# Nanobody against 5-formyltetrahydrofolate cyclo-ligase: working through the interface, mutation by mutation

The target is 5-formyltetrahydrofolate cyclo-ligase from Rhodohalobacter, possibly a single domain of it. This enzyme family uses ATP to convert 5-formyltetrahydrofolate into 5,10-methenyltetrahydrofolate. The binder is a nanobody, numbered straight along its chain rather than by an antibody scheme. Structures and binding outcomes alike are computational predictions; nothing here was measured.

Target sequence: MSSTELKSQKKAVRKHFLQVRSNISDQDKNKANQRIFESVIELEQFKSAETIHIYASMEERNEVDTFHLIEYSLEAGKKVLVPVMQKDAKLIHCEIGSINSFEKNSWGVPEPIDQTPAESCNPDVIFVPMVAGDLEKNRIGYGKGYYDRFLKSVSGTKIGLLFEKQLSTKKLPTGPFDVALDLLITENQTIV

Starting nanobody: QVQLQESGGGLVQAGGSLRLSCAAAGRTDSIILMGWFRQAPGKEREFVGTMYWKTGRPYYADSVKGRFIISRDNAKNTVYLQMNSLKPEDTAVYYCAAYVVLGSRRRGARYWGQGTQVTVSS

The predicted pose of the binder on its target:
């Protein structure tokens, strides 16, 4: 499969699952978010994690809510690292100390108020945003390559959070530079 | 270990009110969340609401928002559930839950009470 053909297939899958996610009702999302939260906090890899890496979810994109997990992690005494997107598909990773440490930028994206990069980034658990996942724990993200680059540089447990409807019954198109995750968690199941 | 004791359940007419209490004992200094779940006959246990112990910040299921209020008394290590405008659908065994962190690595754990029956008649 050519690089152009793979990119086209990913784009088609991404478009489809973005539409599927946008059609999930607020009531269903709220229930799913609570069930995902409860599944994560009972997961052994999370219970024992001292440092977590977690994205700040965008409600406007109908992402799985991560703010409850962030708040829980801080109250449980875990070190919390949050990524901030930079130019050239680079992430910096900022430690936060409070759920009040976020501010929306001009595009509505929640970002840490203090963007001083952490001295090191060796998380025990990494929560990965995605548009779609499959039963082999492949993912389709937003197409910018931020996480594929980052995930190669860390050894912690890589966990995808998605709503059940974002789980593809078919194998997702993947290339040689894509990184499969260790776990996927939906409101209904954990895929190991 | 944390031990939880619920009280305040009973029979009430639709539209009425009831207040549940849950007292925590044991290693209560390790609690980060307390709250309520419920289980109706033949259904899975479902989330009702929780409250962060230090901040008092509550979270509620959509089905109870505006009708149920979680509050706390830190001195008594007690969480309350004020249930207003009760409906027959609220009939369930109500369970108290506490989420704690234990040990030097602050490993999370969840403890349950024994439950208290709430019955809402039409």
């Amino acid at each position: 499969m050519s690089s152009t053909e793979l990119k086209s297939q990913k784009k088609a899958v991404r478009k489809h699952f973005l539409q599927v996610r946008s059609n999930i009702s607020d009531q269903d999302k709220n229930k799913a978010n609570q069930r995902i939260f409860e599944s994560v906090i009972e997961l052994e890899q999370f219970k024992s994690a001292e440092t977590i890496h977690i994205y700040a979810s965008m409600e406007e994109r109908n992402e799985v809510d991560t703010f409850h997990l962030i708040e829980y992690s801080l109250e449980a005494g875990k070190k919390v690292l949050v990524p901030v997107m930079q130019k050239d598909a680079k992430l910096i990773h900022c430690e936060i100390g409070s759920i009040n440490s976020f501010e929306k930028n001009s595009w509505g994206v929640p970002e840490p108020i203090d963007q001083t990069p952490a001295e090191s980034c060796n998380p025990d658990v990494i929560f990965v945003p995605m548009v779609a996942g499959d039963l082999e724990k492949n993912r389709i993200g937003y197409g910018k390559g931020y996480y594929d680059r980052f995930l190669k540089s860390v050894s912690g447990t890589k966990i995808g959070l998605l709503f059940e409807k974002q789980l593809s019954t078919k194998k997702l198109p993947t290339g040689p530079f894509d990184v499969a995750l260790d776990l996927l968690i939906t409101e209904n199941q954990t895929i190991v | 270990q944390v031990q939880l004791q619920e009280s305040g359940g009973g029979l009430v007419q639709a539209g009425g009110s009831l207040r549940l209490s849950c007292a925590a004992a044991g290693r209560t200094d390790s609690i980060i969340l307390m709250g309520w779940f419920r289980q109706a006959p033949g259904k899975e246990r479902e989330f009702v609401g929780t409250m962060y112990w230090k901040t008092g910040r509550p979270y509620y299921a959509d089905s109870v928002k505006g009708r149920f209020i979680i509050s706390r008394d830190n001195a008594k290590n007690t969480v309350y559930l004020q249930m207003n405008s009760l409906k027959p659908e609220d009939t369930a065994v109500y369970y108290c839950a506490a989420y704690v962190v234990l040990g030097s690595r602050r490993r999370g754990a969840r403890y349950w009470g024994q439950g208290t029956q709430v019955t809402v008649s039409s």

## The site and the starting contacts

The site is mostly helical, with short loops at its edges. Target Glu38, Glu44, Glu71 and Glu75 give it much negative charge, Lys47 and Lys78 add positive charge, and Phe37, Ile41, Tyr72 and Ala76 offer greasier surface.

In the starting model, binder Ile32 and Leu33 in CDR1 lay against target Tyr72, with Ile32 also reaching Glu75 and Ala76. In CDR2, binder Tyr52 covered His68, Glu71, Tyr72 and Glu75, while Arg57 formed a salt bridge with Glu71. In CDR3, binder Tyr99 met target Ile41 and Tyr72, Arg107 paired with Glu44, and Arg110 paired with Glu42. Framework residues Phe37, Glu44, Phe47 and Asp62 of the binder filled in the border.

## CDR2 and CDR3 around target Glu71 and Lys47

The first round combined Tyr59Ala in CDR2 with Arg106Gly in CDR3. The pair was far inferior by the score, so the starting design remained the running best. Binder Tyr59 had rested on target His68 and hydrogen-bonded to Glu71; Arg106 had made only light contact with Lys47, Ala76 and Gly77. The model offered no reliable placement for the variant, so there were no new contacts to compare. Both mutations removed large polar side chains, which may have cost contact, but the round cannot say which mattered more.

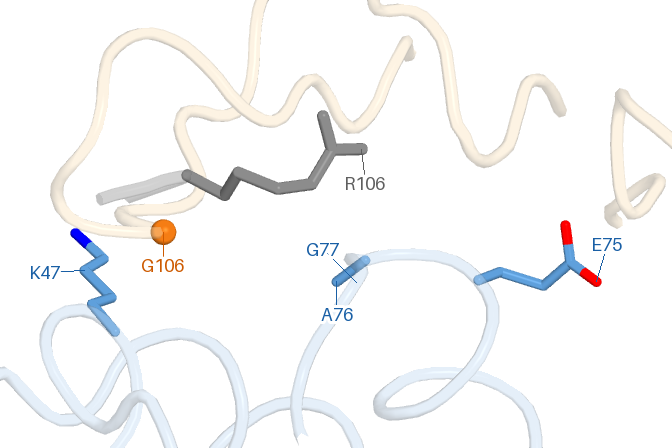
Binder Arg106Gly laid onto the earlier design's pose, with the old side chain in gray, the new residue in orange and target Lys47, Glu75, Ala76 and Gly77 in blue. Dashes in these pictures mark polar contacts in a single prediction; a bond that most other predictions lack is treated as absent in the text.

The next round joined Arg57Asn in CDR2 to Gly108Gln in CDR3. By the score it was far inferior to the running best, and neither mutation was kept. Binder Asn57 still hydrogen-bonded to target Glu71, but the salt bridge made by Arg57 was gone, as expected when a charged side chain becomes neutral. Gln108 gained contact with target Lys47 and Tyr72, including a hydrogen bond to Tyr72. Elsewhere, binder Tyr59 lost its hydrogen bond to Glu71 and Arg107 lost its contact with Lys47. New contacts did not translate into a better prediction, and the two mutations' effects stayed entangled.

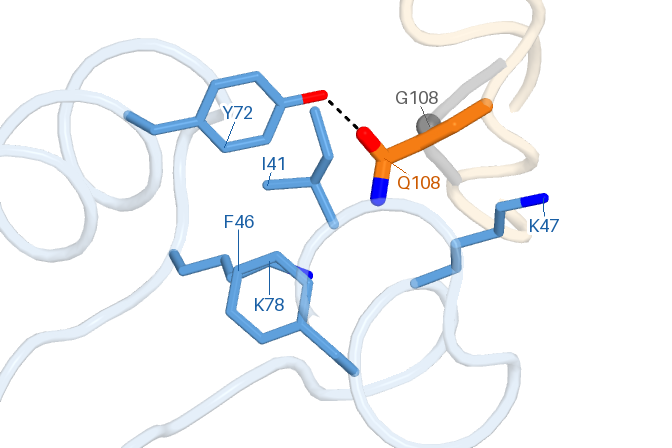
Binder Gly108Gln beside target Ile41, Phe46, Lys47, Tyr72 and Lys78.

## The CDR3 tyrosine and arginines

Tyr99Phe and Arg106Thr came together in the third round. The result was again far inferior by the score, leaving the starting design in place. Binder Tyr99 had lain against target Ile41 and Tyr72, and Arg106 had sat lightly near Lys47, Ala76 and Gly77. Phenylalanine keeps the ring and loses only the hydroxyl, while threonine is much shorter than arginine and uncharged. With no dependable pose for the variant, the contacts do not explain the size of the drop.

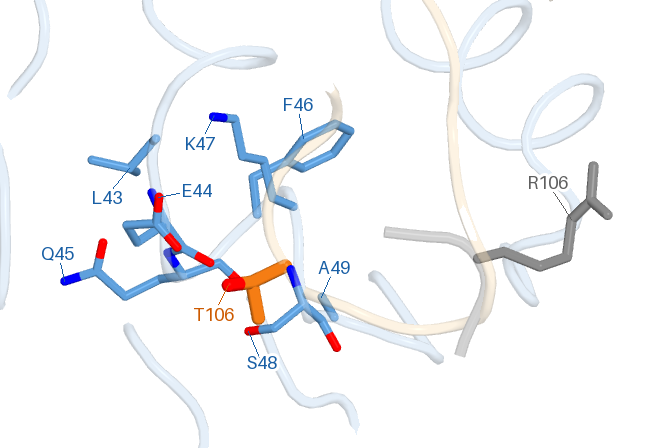
Binder Arg106Thr laid onto the earlier design's pose, near target Leu43, Glu44, Gln45, Phe46, Lys47, Ser48 and Ala49.

Arg110Asn was then tried alone. It was far inferior by the score, and Arg110 stayed. In the running best, this CDR3 arginine packed against target Glu42 and formed a salt bridge with it. Asparagine is shorter and neutral, so it could not replace that charge pairing, a likely contributor to the loss. The variant's own contacts could not be read with confidence.

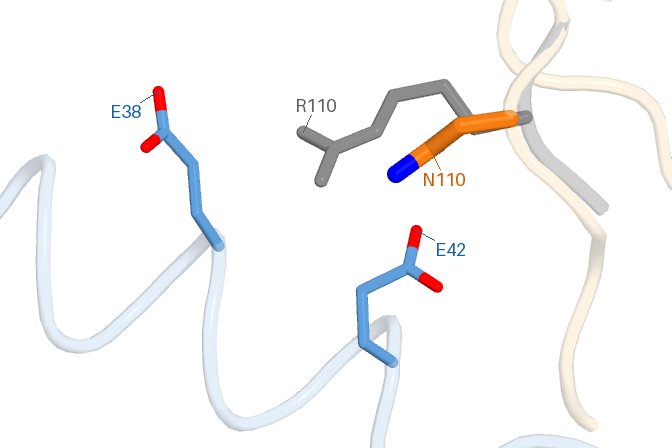
Binder Arg110Asn laid onto the earlier design's pose, beside target Glu38 and Glu42.

The following round paired Arg110Asn with Arg106Met. This combination, too, was far inferior to the running best by the score and was dropped. At 106, methionine exchanged a charged side chain for an uncharged, greasier one; at 110, the salt bridge to target Glu42 was again forfeited. Since Arg110Asn alone had already fared far worse, the round says little about methionine itself, and no trustworthy arrangement emerged to settle it.

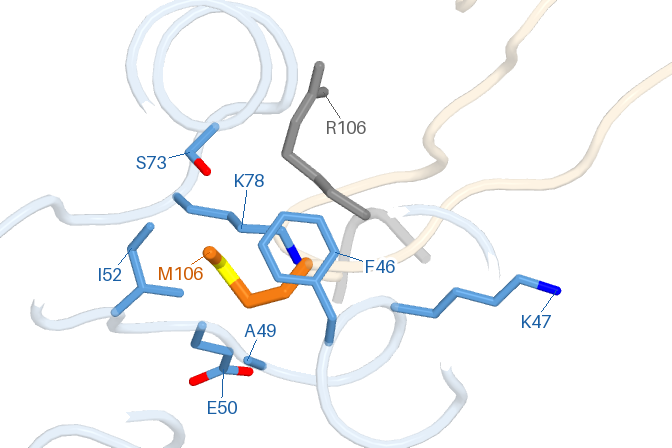
Binder Arg106Met laid onto the earlier design's pose, near target Phe46, Lys47, Ala49, Glu50, Ile52, Ser73 and Lys78.

## Binder positions 52 and 32 over the Tyr72 helix

Tyr52Asn was combined with Arg107Asp. By the score the pair was far inferior, and the running best did not change. Binder Tyr52 had covered target His68, Glu71, Tyr72 and Glu75 and had hydrogen-bonded to His68 and to the backbone of Tyr72. Arg107 had paired with target Glu44 while lying close to the like-charged Lys47. Asparagine lacks the broad ring, and aspartate places negative charge where a positive one had faced Glu44. Either change could plausibly hurt, but the predicted pose was too uncertain to divide the blame.

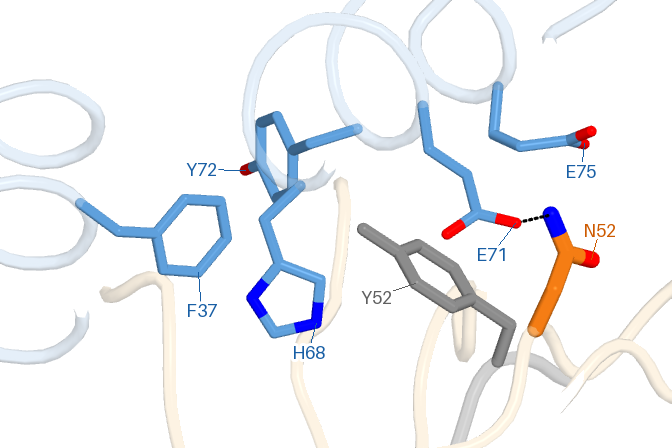
Binder Tyr52Asn beside target Phe37, His68, Glu71, Tyr72 and Glu75.

Another round put Tyr52Lys together with Arg106Ser. It proved far inferior by the score, so Tyr52 and Arg106 were both retained. Lysine brings a positive charge to a neighborhood containing target Glu71 and Glu75, which might look attractive, but it gives up the aromatic surface that Tyr52 had spread over His68 and Tyr72. That loss may have outweighed the charge, though Arg106Ser changed at the same time and the model gave no clear picture of the new contacts.

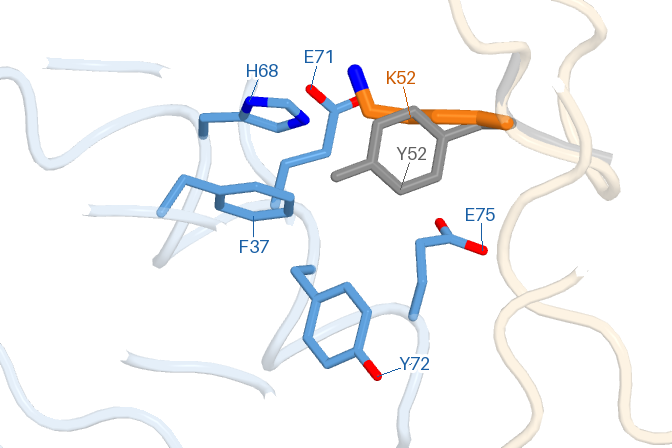
Binder Tyr52Lys laid onto the earlier design's pose, beside target Phe37, His68, Glu71, Tyr72 and Glu75.

In CDR1, Ile32Phe was tested by itself. It was far inferior to the running best by the score and was not carried forward. Binder Ile32 had nestled against target Tyr72, Glu75 and Ala76. Phenylalanine is also greasy but larger, so a poor fit for the added bulk is a reasonable inference, not something an unreliable pose can confirm.

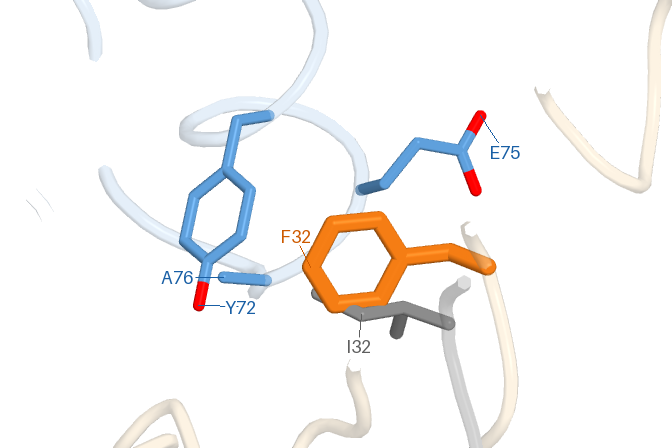
Binder Ile32Phe beside target Tyr72, Glu75 and Ala76.

## The CDR2 loop against target His68, Glu71 and Glu75

Thr55Ser was a small trim, removing one methyl group. It was superior by the score and became the running best. Binder Thr55 had only grazed target Glu71 and Glu75; Ser55 grazed Glu71 alone. Binder Leu33 gained contact with target Phe37, but the listed contacts do not really explain the improvement.

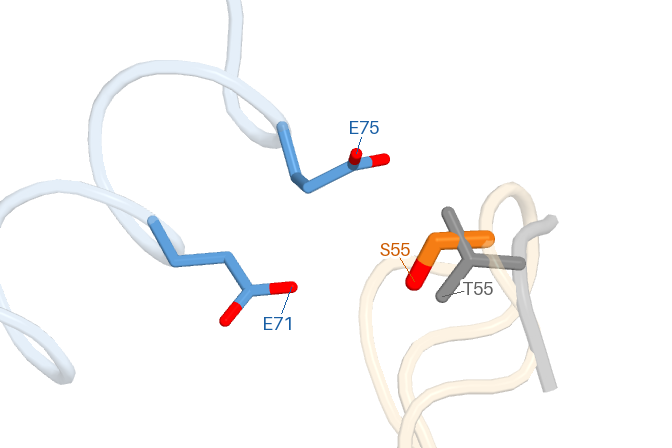
Binder Thr55Ser near target Glu71 and Glu75.

With Ser55 in place, Tyr52Phe came next. The mutation was superior by the score, and Phe52 joined Ser55 in the running best. Binder Tyr52 had hydrogen-bonded to target His68 and to the backbones of His68 and Tyr72. Phe52 lost those bonds but kept its contact with His68, Glu71, Tyr72 and Glu75. Nearby, binder Ser55 gained a hydrogen bond to Glu71 and a backbone hydrogen bond to Glu75, Lys54 gained a backbone hydrogen bond to Glu75, and Tyr59 lost its bond to Glu71. The likely lesson is that the aromatic surface mattered more here than the hydroxyl.

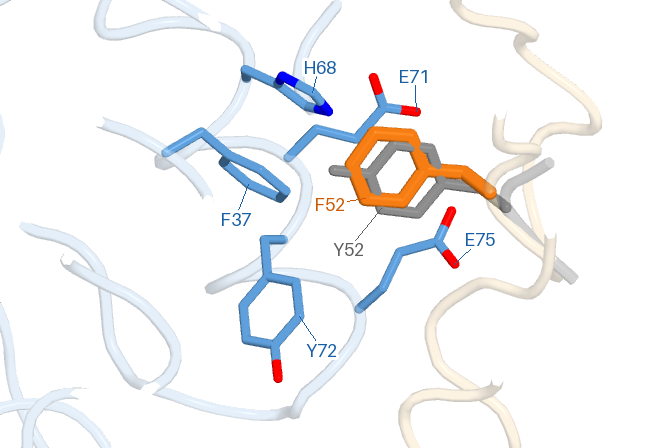
Binder Tyr52Phe beside target Phe37, His68, Glu71, Tyr72 and Glu75.

Phe52Leu then replaced that ring with a branched aliphatic side chain. The variant was inferior by the score, so Phe52 stayed. Binder Leu52 still touched target Glu71, Tyr72 and Glu75 but no longer His68. Ser55 gained a hydrogen bond to Glu75, while Arg106 lost its contacts with Lys78. The smaller, non-aromatic side chain probably covered this patch less well.

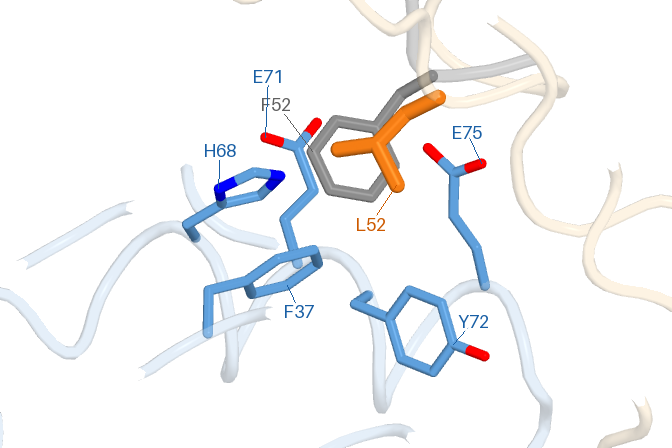
Binder Phe52Leu beside target Phe37, His68, Glu71, Tyr72 and Glu75.

## CDR3 against target Glu44, Lys47 and Lys78

Arg107Phe was made alone. It was inferior to the running best by the score, and Arg107 was kept. Binder Phe107 still lay against target Lys47 but had no charge with which to hold Glu44, so the salt bridge disappeared. Binder Arg106 also lost its contacts with Lys78. Losing the charge pairing plausibly outweighed relief from the like charge of Lys47.

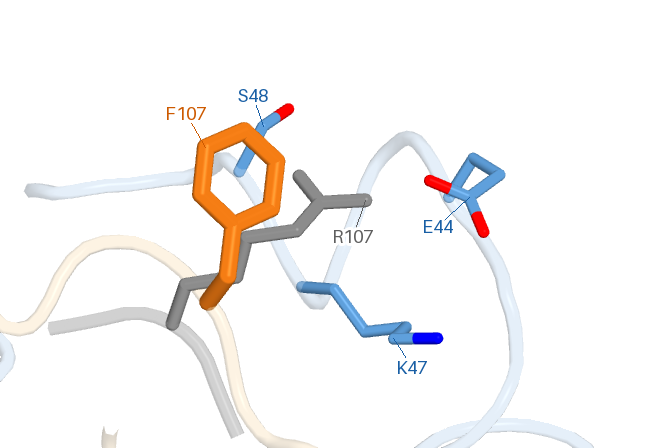
Binder Arg107Phe beside target Glu44, Lys47 and Ser48.

Tyr59Pro and Arg106Lys formed the next round. Together they were far inferior by the score, and the running best stood. By this stage binder Tyr59 rested on target His68, while Arg106 touched Ala76, Gly77 and Lys78 and hydrogen-bonded to the backbone of Gly77. Lysine preserved the positive charge, but proline removed the aromatic ring at 59. The variant had no dependable pose, so neither mutation could be singled out.

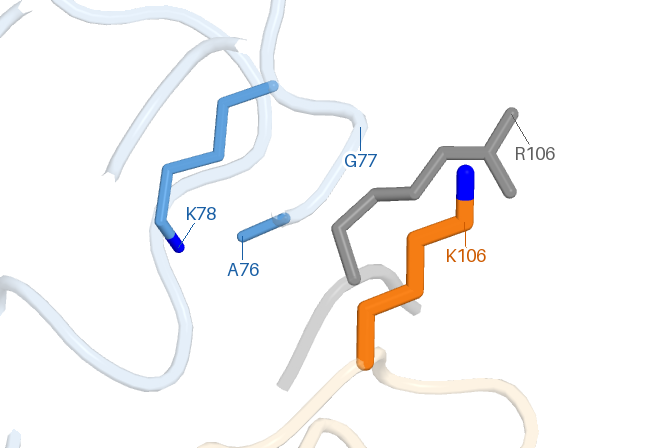
Binder Arg106Lys near target Ala76, Gly77 and Lys78.

Tyr99Asp was joined with Ala109Glu. The pair was superior by the score, and both mutations entered the running best. Binder Asp99 gave up contact with target Ile41 but hydrogen-bonded to Tyr72. Glu109, where alanine had made no steady contact, formed a salt bridge with Lys47, and Arg110 shifted its salt bridge from Glu42 to Glu38. The opposite charges of Glu109 and Lys47 offer a plausible reason for the gain, but the separate contributions remain unknown.

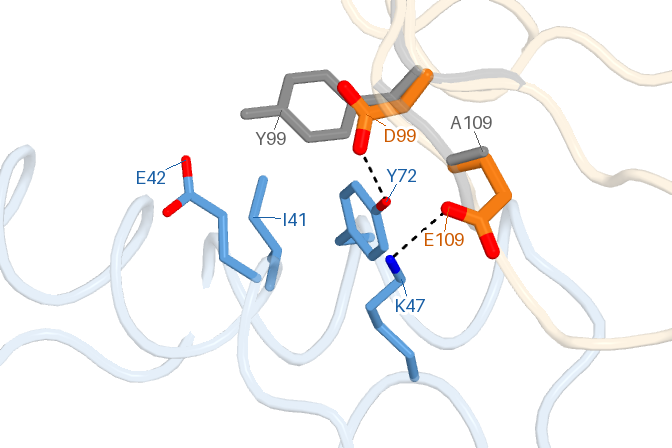
Binder Tyr99Asp and Ala109Glu beside target Ile41, Glu42, Lys47 and Tyr72.

Ile32His was combined with Arg107Leu. The round was inferior by the score, and neither mutation was adopted. Binder His32 touched the same target residues as Ile32: Tyr72, Glu75 and Ala76. Leu107 gained contacts with Phe46, Lys47, Tyr72 and Ala76 but lost the salt bridge with Glu44. That lost charge pairing may have contributed, although His32 changed too.

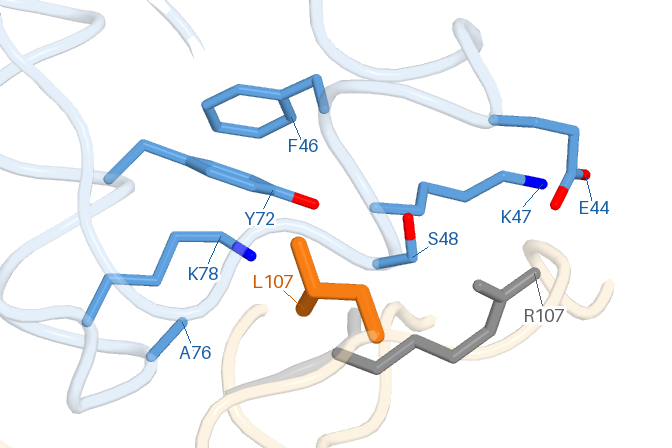
Binder Arg107Leu beside target Glu44, Phe46, Lys47, Ser48, Tyr72, Ala76 and Lys78.

## The overall best and what this target wants

The overall best carried Thr55Ser + Tyr52Phe + Tyr99Asp + Ala109Glu and was far superior to the starting design by the score.

Best design: QVQLQESGGGLVQAGGSLRLSCAAAGRTDSIILMGWFRQAPGKEREFVGTMFWKSGRPYYADSVKGRFIISRDNAKNTVYLQMNSLKPEDTAVYYCAADVVLGSRRRGERYWGQGTQVTVSS

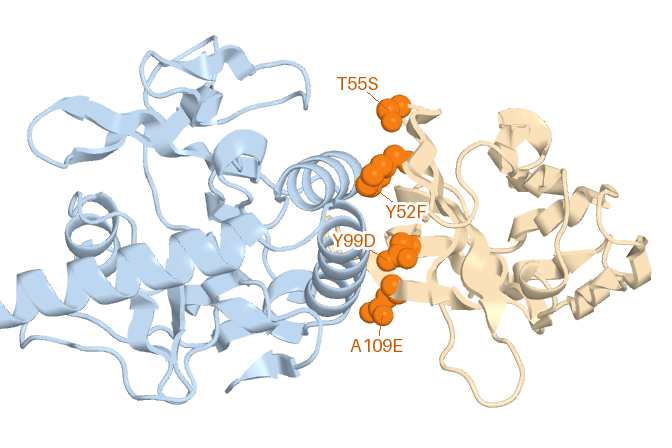
The whole final complex, with the target in pale blue, the binder in pale orange and the side chains that differ from the start as orange spheres.

The predictions favor an aromatic side chain at binder position 52, over target His68, Glu71, Tyr72 and Glu75. Phenylalanine did best there; leucine was inferior, and asparagine and lysine fared far worse in paired rounds. At 32, isoleucine is favored over the bulkier phenylalanine, while histidine was tested only alongside another mutation. Serine is preferred to threonine at 55, for reasons the contacts leave open.

Charge needs matching residue by residue. The predictions favor arginine at 110 for target Glu38 or Glu42, and at 107 for Glu44. Keeping Arg57 opposite Glu71 looks prudent, though its replacement was never isolated. Glu109 facing Lys47 is promising alongside Asp99, but only as a pair.

Positions 59 and 106 call for more caution. Every replacement tried there came with a second mutation, and every such round was far inferior, so keeping Tyr59 and Arg106 is the safer reading, not a proven rule. Above all, the predictions advise against giving up a salt bridge for greasy contact at 107, or an aromatic ring for a smaller or charged side chain at 52.